# A two-helix minibinder for the replication region DNA-binding N-terminal domain

An exposed helix offers a binder no deep pocket. Recognition has to be assembled along its length, burying nonpolar side chains while leaving their polar neighbours with water or a partner. The target here, the replication region DNA-binding N-terminal domain from Actinomycetes, posed this problem with a helical surface of mixed aliphatic, aromatic and charged residues.

Target sequence: MTTASDRTLTEDGVTAATARALRTAMHRLLTGTARHTDGQLTKQNLWKEARVSRATMNRARTILAEWDDQVAQRSTADPEASRRDEEIHELQQKLATQKREYTDLQRRLDAATTAIAALHHDNTLLRQELAHHRADVIPIRPTASQ

Starting binder: SESPFLRGVRAAIREALEILKEMLRHLLANGGKDTERMRKLKKKFEELLFYSRAFGFEDIAEEIERILNA

Modelled complex:
């Protein structure tokens, strides 16, 4: 819902509606109730959760300063939880990289084994033709008695 | 001496074997706990062993057998 006050620019040059969207997104991320993101406390998730552009968020300098303060306060208030969150993120990135590498290896393997299987099939057909040809030319009877 | 055709097949089998070894390395780095992927990988090694023997590449076949028995 948009009102006339929602189109008024704040001191940062964003609309009041935009400022409200960013603050609502900030609240959702900080309370673990994100609706449009995975909930990680990152600036990327802030603009995605607010459904505004990154450029629009970056103009909202007062809101970004508040965001930085809130994230820092959480790290200070529970530094062990912050370290666990960082470790989880690093492990998730390592797992994603390993999955991509393994999937790439699977694609390369499938291409190679498809080629090998085709070559084996052709070779089998050629061997069958050679065996058939040799049966056609093998003498039926020994020549020693005749 | 190997024909150009057999040299090509040997190269393709070697490439597939090096890929399989890399995939095994990935699974073992995770402790080998993904039993489904390990089973599928073992089946792929056995398939490549079949082709190696079918084309007469005994050196490659022995290498694969050592991997399967480890």
């Amino acid at each position: 819902m948009t009102t006339a006050s929602d189109r008024t620019l704040t001191e940062d040059g964003v609309t009041a509606a935009t400022a409200r969207a960013l603050r609502t997104a900030m609240h959702r991320l900080l309370t673990g109730t994100a609706r449009h993101t995975d909930g990680q406390l990152t600036k990327q998730n802030l603009w995605k959760e607010a459904r505004v552009s990154r450029a629009t968020m970056n103009r909202a300098r007062t809101i970004l300063a508040e965001w930085d303060d809130q994230v820092a306060q959480r790290s200070t208030a529970d530094p062990e939880a912050s370290r666990r969150d960082e470790e989880i993120h690093e492990l998730q990135q390592k797992l994603a990289t390993q999955k991509r590498e393994y999937t790439d290896l699977q694609r390369r393997l499938d291409a190679a084994t498809t080629a090998i299987a085709a070559l084996h099939h052709d070779n089998t057909l050629l061997r069958q033709e050679l065996a058939h040809h040799r049966a056609d030319v093998i003498p039926i009877r020994p020549t020693a008695s005749q | 001496s190997e024909s150009p055709f057999l040299r090509g097949v040997r190269a393709a089998i070697r490439e597939a074997l090096e890929i399989l070894k890399e995939m095994l390395r990935h699974l073992l780095a995770n402790g080998g706990k993904d039993t489904e992927r390990m089973r599928k990988l073992k089946k792929k090694f056995e398939e490549l062993l079949f082709y190696s023997r079918a084309f007469g590449f005994e050196d490659i076949a022995e290498e694969i057998e050592r991997i399967l028995n480890a």

All complex structures were predicted, and effects on binding were inferred from their interface scores rather than measured. Each mutant was compared with its parent, the best design up to that point.

## I19W and L27Y

In the binder's first helix, I19 lay against target L105, R108 and L109, and L27 against target Y102. The mutant scored far below the parent. It could not be placed reliably on the target, so its contacts were unknown, but either ring may have been too bulky.

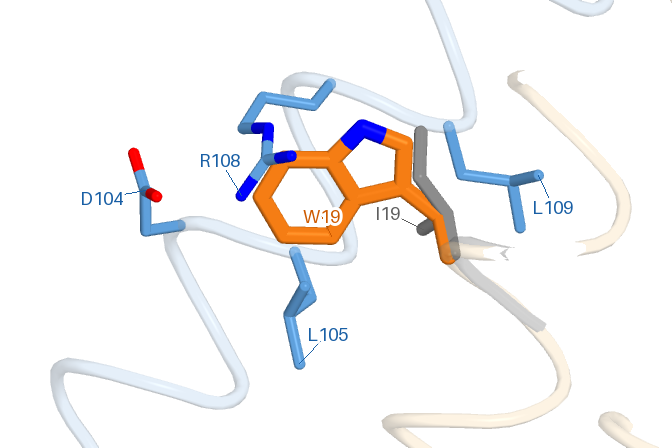
I19W overlaid on the parent's pose, with the old side chain gray, the new one orange, and target D104, L105, R108 and L109 blue. The close-ups each come from a single predicted structure, whose polar contacts are dashed; the discussion ignores those that don't recur across predictions.

## I19Y and H26Y

Tyrosines replaced binder I19, beside target L105, R108 and L109, and H26, which hydrogen-bonded to target E101 and touched Y102. Predicted affinity fell steeply. No dependable complex emerged; a polar-tipped ring may have suited the target's leucines poorly.

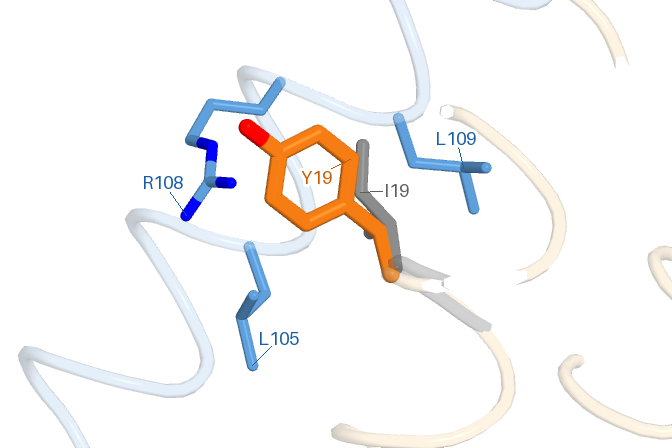
I19Y overlaid on the parent's pose, beside target L105, R108 and L109.

## N30H and R37Y

Binder N30 grazed target Q98, while R37, on the second helix, rested against target Y102. The pair brought a large predicted loss. The binding geometry was uncertain, leaving the cause unresolved.

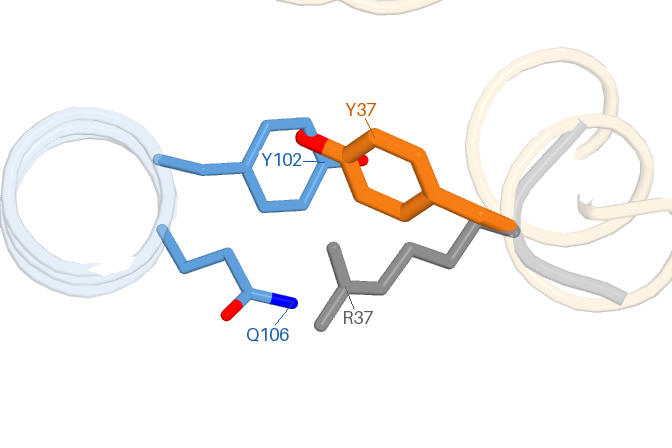
R37Y superimposed on the parent's pose, near target Y102 and Q106.

## E22I and R37F

Binder E22 had contacted target L105, and R37 target Y102. This mutant was far inferior by the score and lacked a trustworthy pose. Charged residues can pack through their methylene groups while keeping their tips hydrated, a dual role the replacements perhaps could not fill.

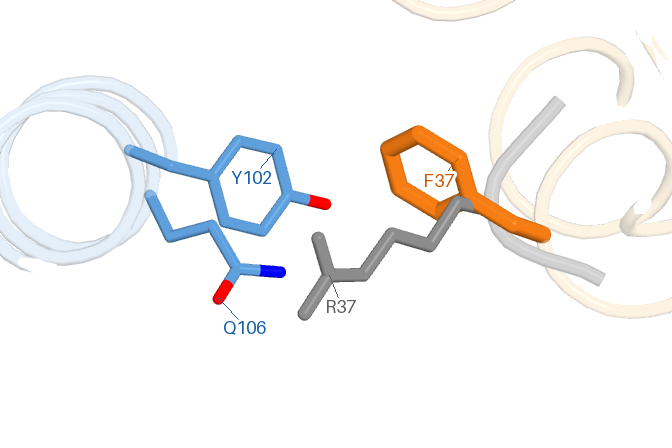
R37F with target Y102 and Q106.

## I13M and L20M

Methionines replaced binder I13, which met target I116, and L20, which met target L109. Predicted affinity fell. The model left the new contacts in doubt, although methionine's flexibility may have made it costlier to hold in place.

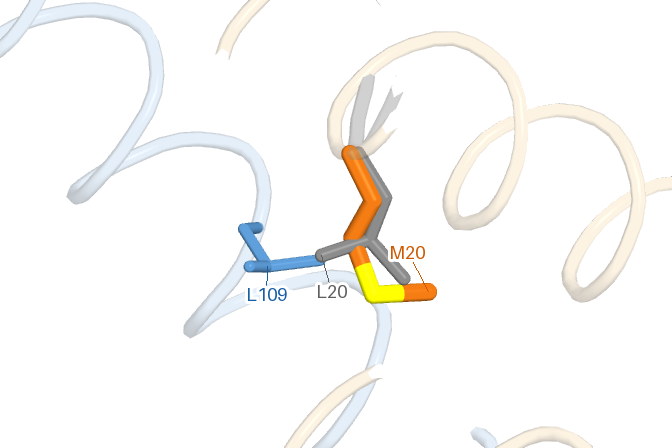
L20M next to target L109.

## A16F and F55Y

Binder A16 skimmed target L109, A112 and I116, while F55 lay on target H120 and N123. The substitutions were predicted to impair binding severely. No convincing arrangement was found; a phenyl ring at position 16 might have wedged binder and target apart.

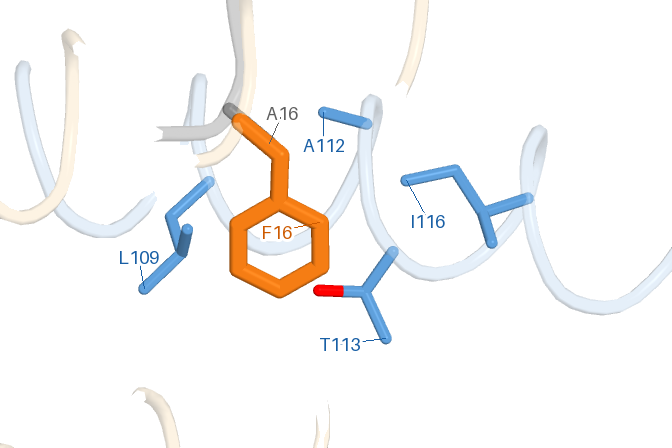
A16F among target L109, A112, T113 and I116.

## A12L and N30R

Binder A12 sat against target I116, and N30 just reached target Q98. The mutant scored below the parent. With its placement unsettled, neither substitution could be singled out as the cause.

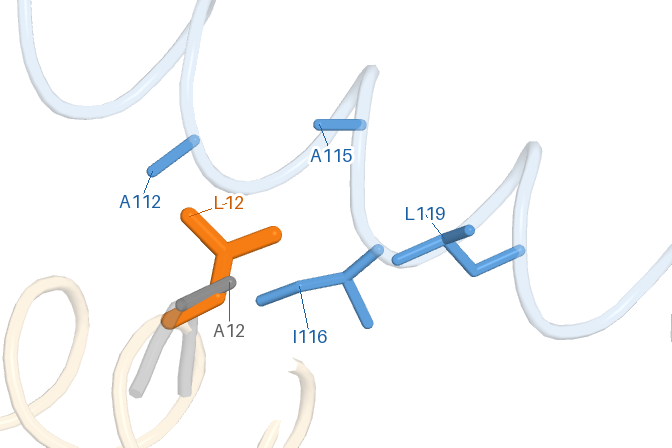
A12L facing target A112, A115, I116 and L119.

## F5Y and Y51L

Binder F5 brushed target L119 and N123, whereas Y51 covered target I116, A117 and H120. A large predicted loss followed. The modelled complex was unreliable, but leucine plausibly covered less of the surface that tyrosine had spanned.

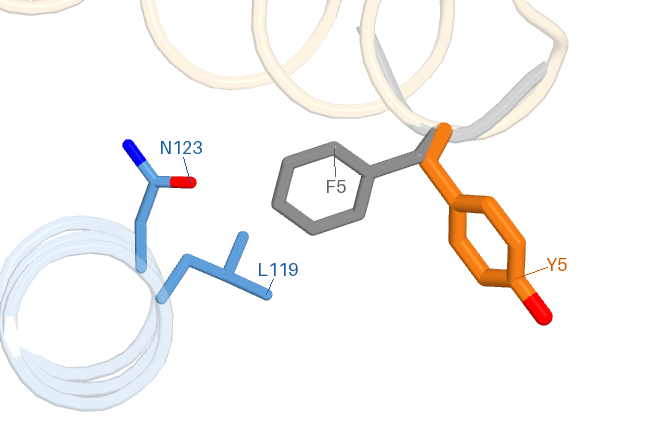
F5Y overlaid on the parent's pose, near target L119 and N123.

## L20W and L27M

Binder L20 had touched target L109, and L27 target Y102. Predicted affinity dropped sharply, and the binder's position became doubtful. An indole at position 20 may have needed more room than the interface allowed.

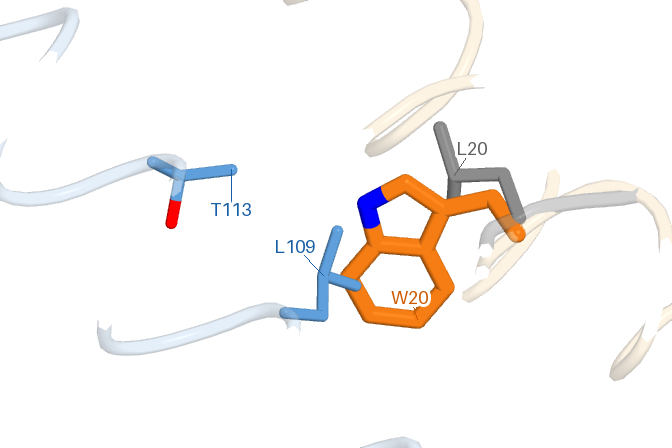
L20W set into the parent's pose, with target L109 and T113.

## I19Y and K44I

Binder I19 and K44 both contacted target L109, with I19 also reaching L105 and R108. The mutant scored far below the parent and had no well-defined pose. Its resemblance to the earlier I19Y mutant cast suspicion on the tyrosine without clearing K44I.

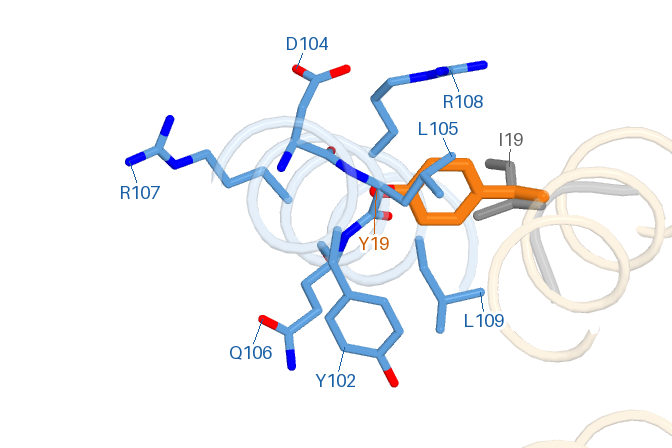
I19Y superimposed on the parent's pose, with target residues including L105, R108 and L109.

## E22I and M23Y

Binder E22 leaned on target L105, and M23 nestled among target Y102, L105, Q106 and L109. Replacing them was predicted to impair binding greatly. New contacts could not be assigned, but a rigid ring may have fitted poorly where methionine could bend.

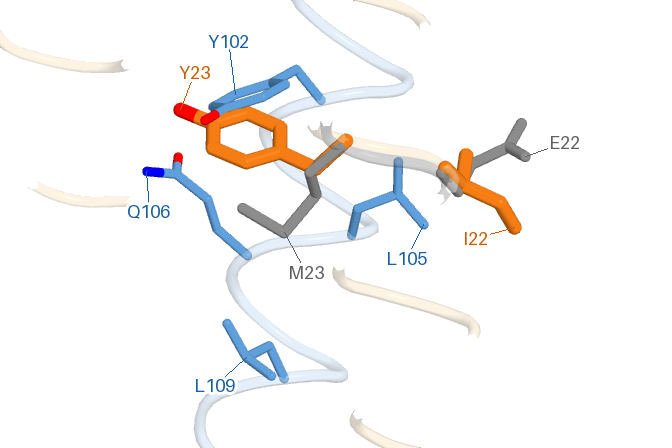
M23Y and E22I overlaid on the parent's pose, opposite target Y102, L105, Q106 and L109.

## A16R and Y51R

Arginines replaced binder A16, in light contact with target L109, A112 and I116, and Y51, which spanned target I116, A117 and H120. The result was far inferior by the score. Its pose was indeterminate; bringing charge onto this largely nonpolar surface was probably costly.

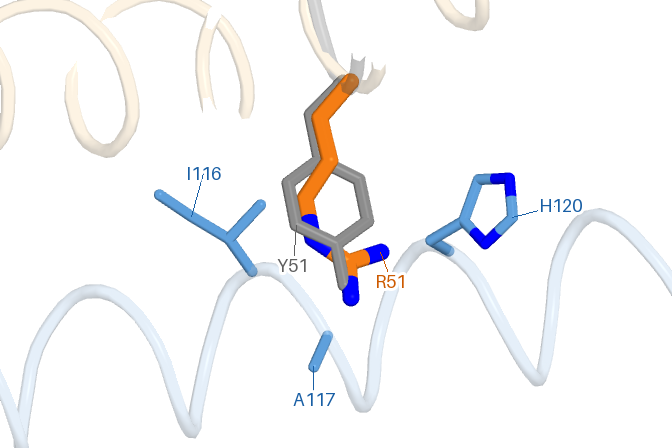
Y51R set into the parent's pose, beside target I116, A117 and H120.

## M23K and R37K

Binder M23 and R37 shared target Y102, and M23 also met L105, Q106 and L109. Predicted affinity fell a long way, with no secure placement. Since R37K preserved charge, the new charge beside the target's leucines at position 23 seemed the likelier cause.

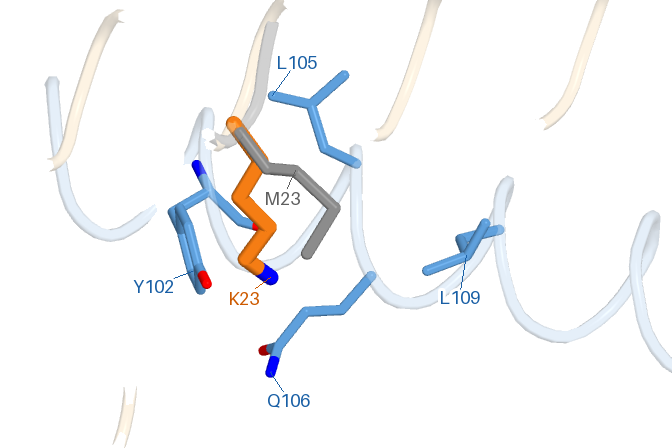
M23K superimposed on the parent's pose, among target Y102, L105, Q106 and L109.

## I19G and L27S

Binder I19 had covered target L105, R108 and L109, and L27 had adjoined target Y102. Shrinking both produced a large predicted loss and an ambiguous complex. Lost nonpolar surface and weaker helix propensity could each have contributed.

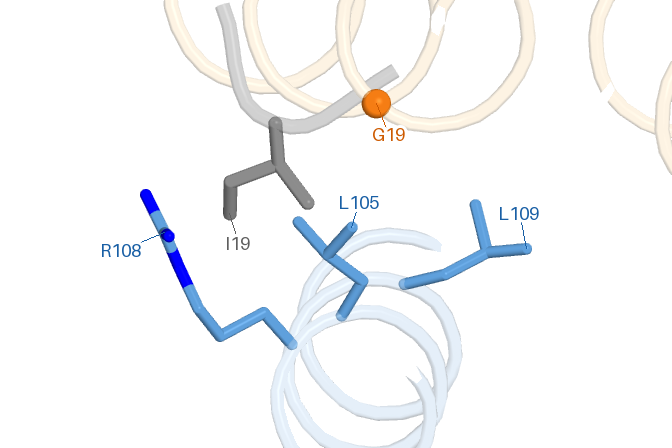
I19G opposite target L105, R108 and L109.

## A12E and N30M

Binder A12 rested on target I116, while N30 lay at the fringe of target Q98. The mutant was inferior by the score. E12 still met I116 and M30 still grazed Q98, so the contacts did not explain the loss, though a carboxylate beside isoleucine may have been unfavourable.

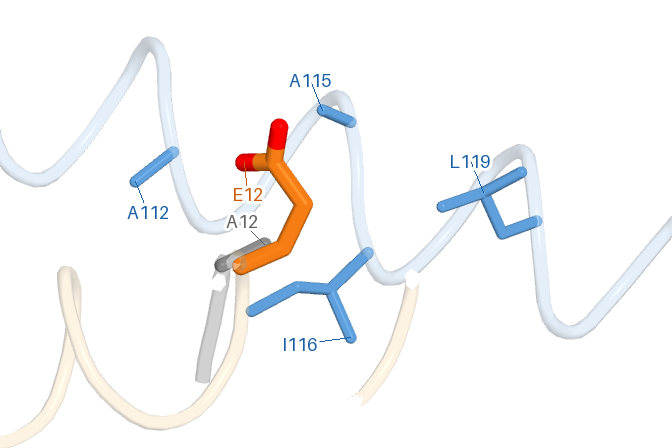
A12E with target A112, A115, I116 and L119.

## E15V and H26M

Binder E15 had no persistent target contact, while H26 hydrogen-bonded to target E101 and lay against E101 and Y102. Predicted affinity rose greatly, and this mutant replaced the starting binder as the parent. V15 brushed target A112, and M26 gave up the hydrogen bond but lay along Q98, E101 and Y102. Adaptable packing may have outweighed an exposed hydrogen bond, or removing the charge at position 15 may have helped; the two effects were not separated.

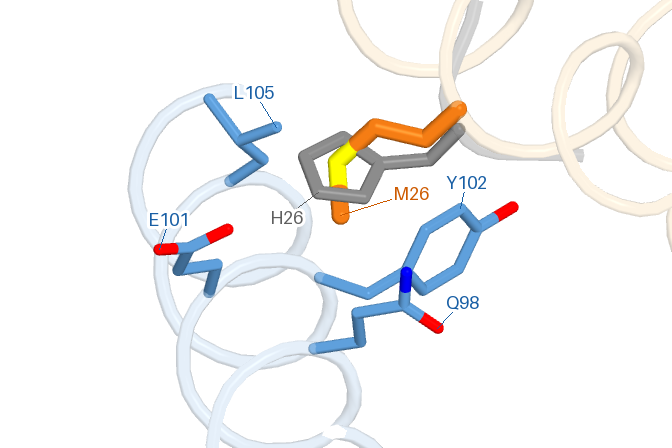
H26M alongside target Q98, E101, Y102 and L105.

## F5A and L41F

In the new parent, F5 rested on target N123, and L41 only skimmed target Y102. The mutant scored below that parent and was not kept. A5 made no lasting contact, and although F41 engaged Y102, binder L27 and R37 lost their hold on it. The new ring may have displaced existing packing, and shortening F5 may have added to the cost.

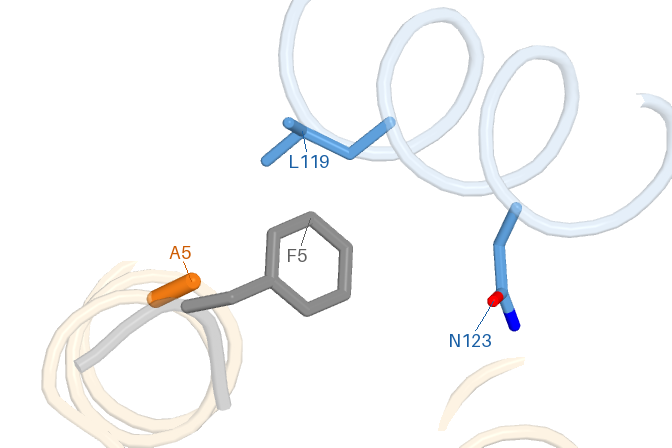
F5A near target L119 and N123.

## A12L and L20A

Binder A12 contacted target I116, and L20 target L109. This exchange gave a predicted gain and was retained. L12 spread across target A112, A115 and I116, while A20 still met L109. Elsewhere, binder K44 gained a salt bridge to target D110 and a hydrogen bond to T113, and M26 lost contact with target Q98. Redistributing bulk may have let the binder settle differently against the helix. A12L had accompanied a loss when paired with N30R in the earlier parent, so it could not take the credit alone.

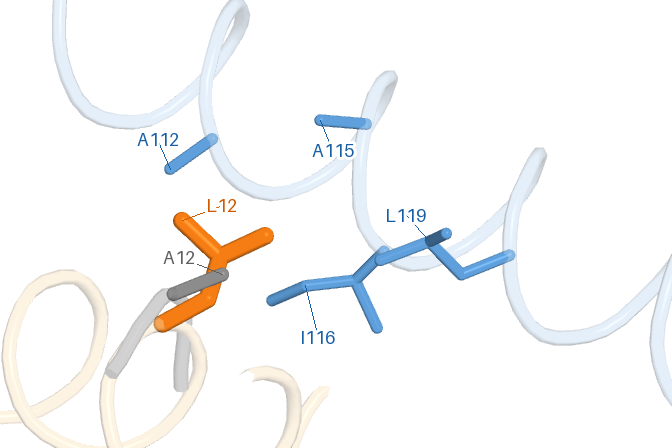
A12L beside target A112, A115, I116 and L119.

## What the target asked of a binder

The best design carried A12L, E15V, L20A and H26M. It scored far above the starting binder, and its interface was predicted with confidence.

Final sequence: SESPFLRGVRALIRVALEIAKEMLRMLLANGGKDTERMRKLKKKFEELLFYSRAFGFEDIAEEIERILNA

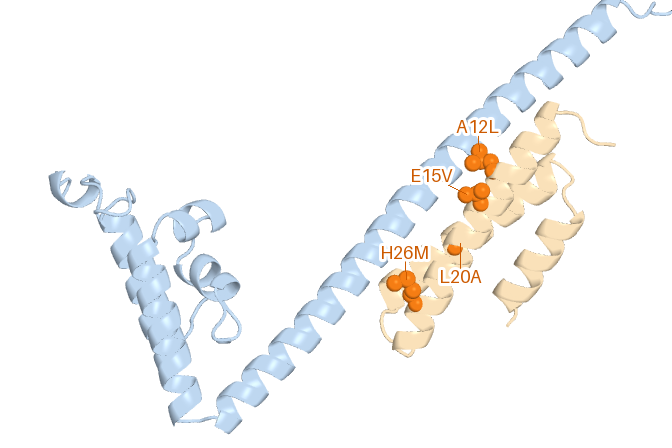
The whole final complex, with the target pale blue, the binder pale orange and the side chains that differ from the start as orange spheres.

The predictions favoured a mostly aliphatic strip of well-matched sizes along the binder's first helix. Binder L12 and I13 met target I116, while I19, a small A20 and a flexible M23 covered the region around target L105 and L109. Binder M26, L27 and R37 gathered around target Y102, and an uncharged V15 bordered the interface. At the other end, the binder's aromatic F5, F50, Y51 and F55 covered the stretch from target I116 to N123. Charge had a place on the flank, where binder K44 found target D110 and T113.

The predictions disfavoured mutants with aromatic rings at binder positions 16, 19, 20, 23 or 37, or with charges at 12, 16, 23 or 51. They also went against those that trimmed F5, I19, L27 or Y51, or replaced E22 or N30. Because every substitution came with a partner, these preferences were inferred from pairs. Together they pointed to nonpolar side chains sized to the available space, with charged groups kept within reach of water or a complementary residue.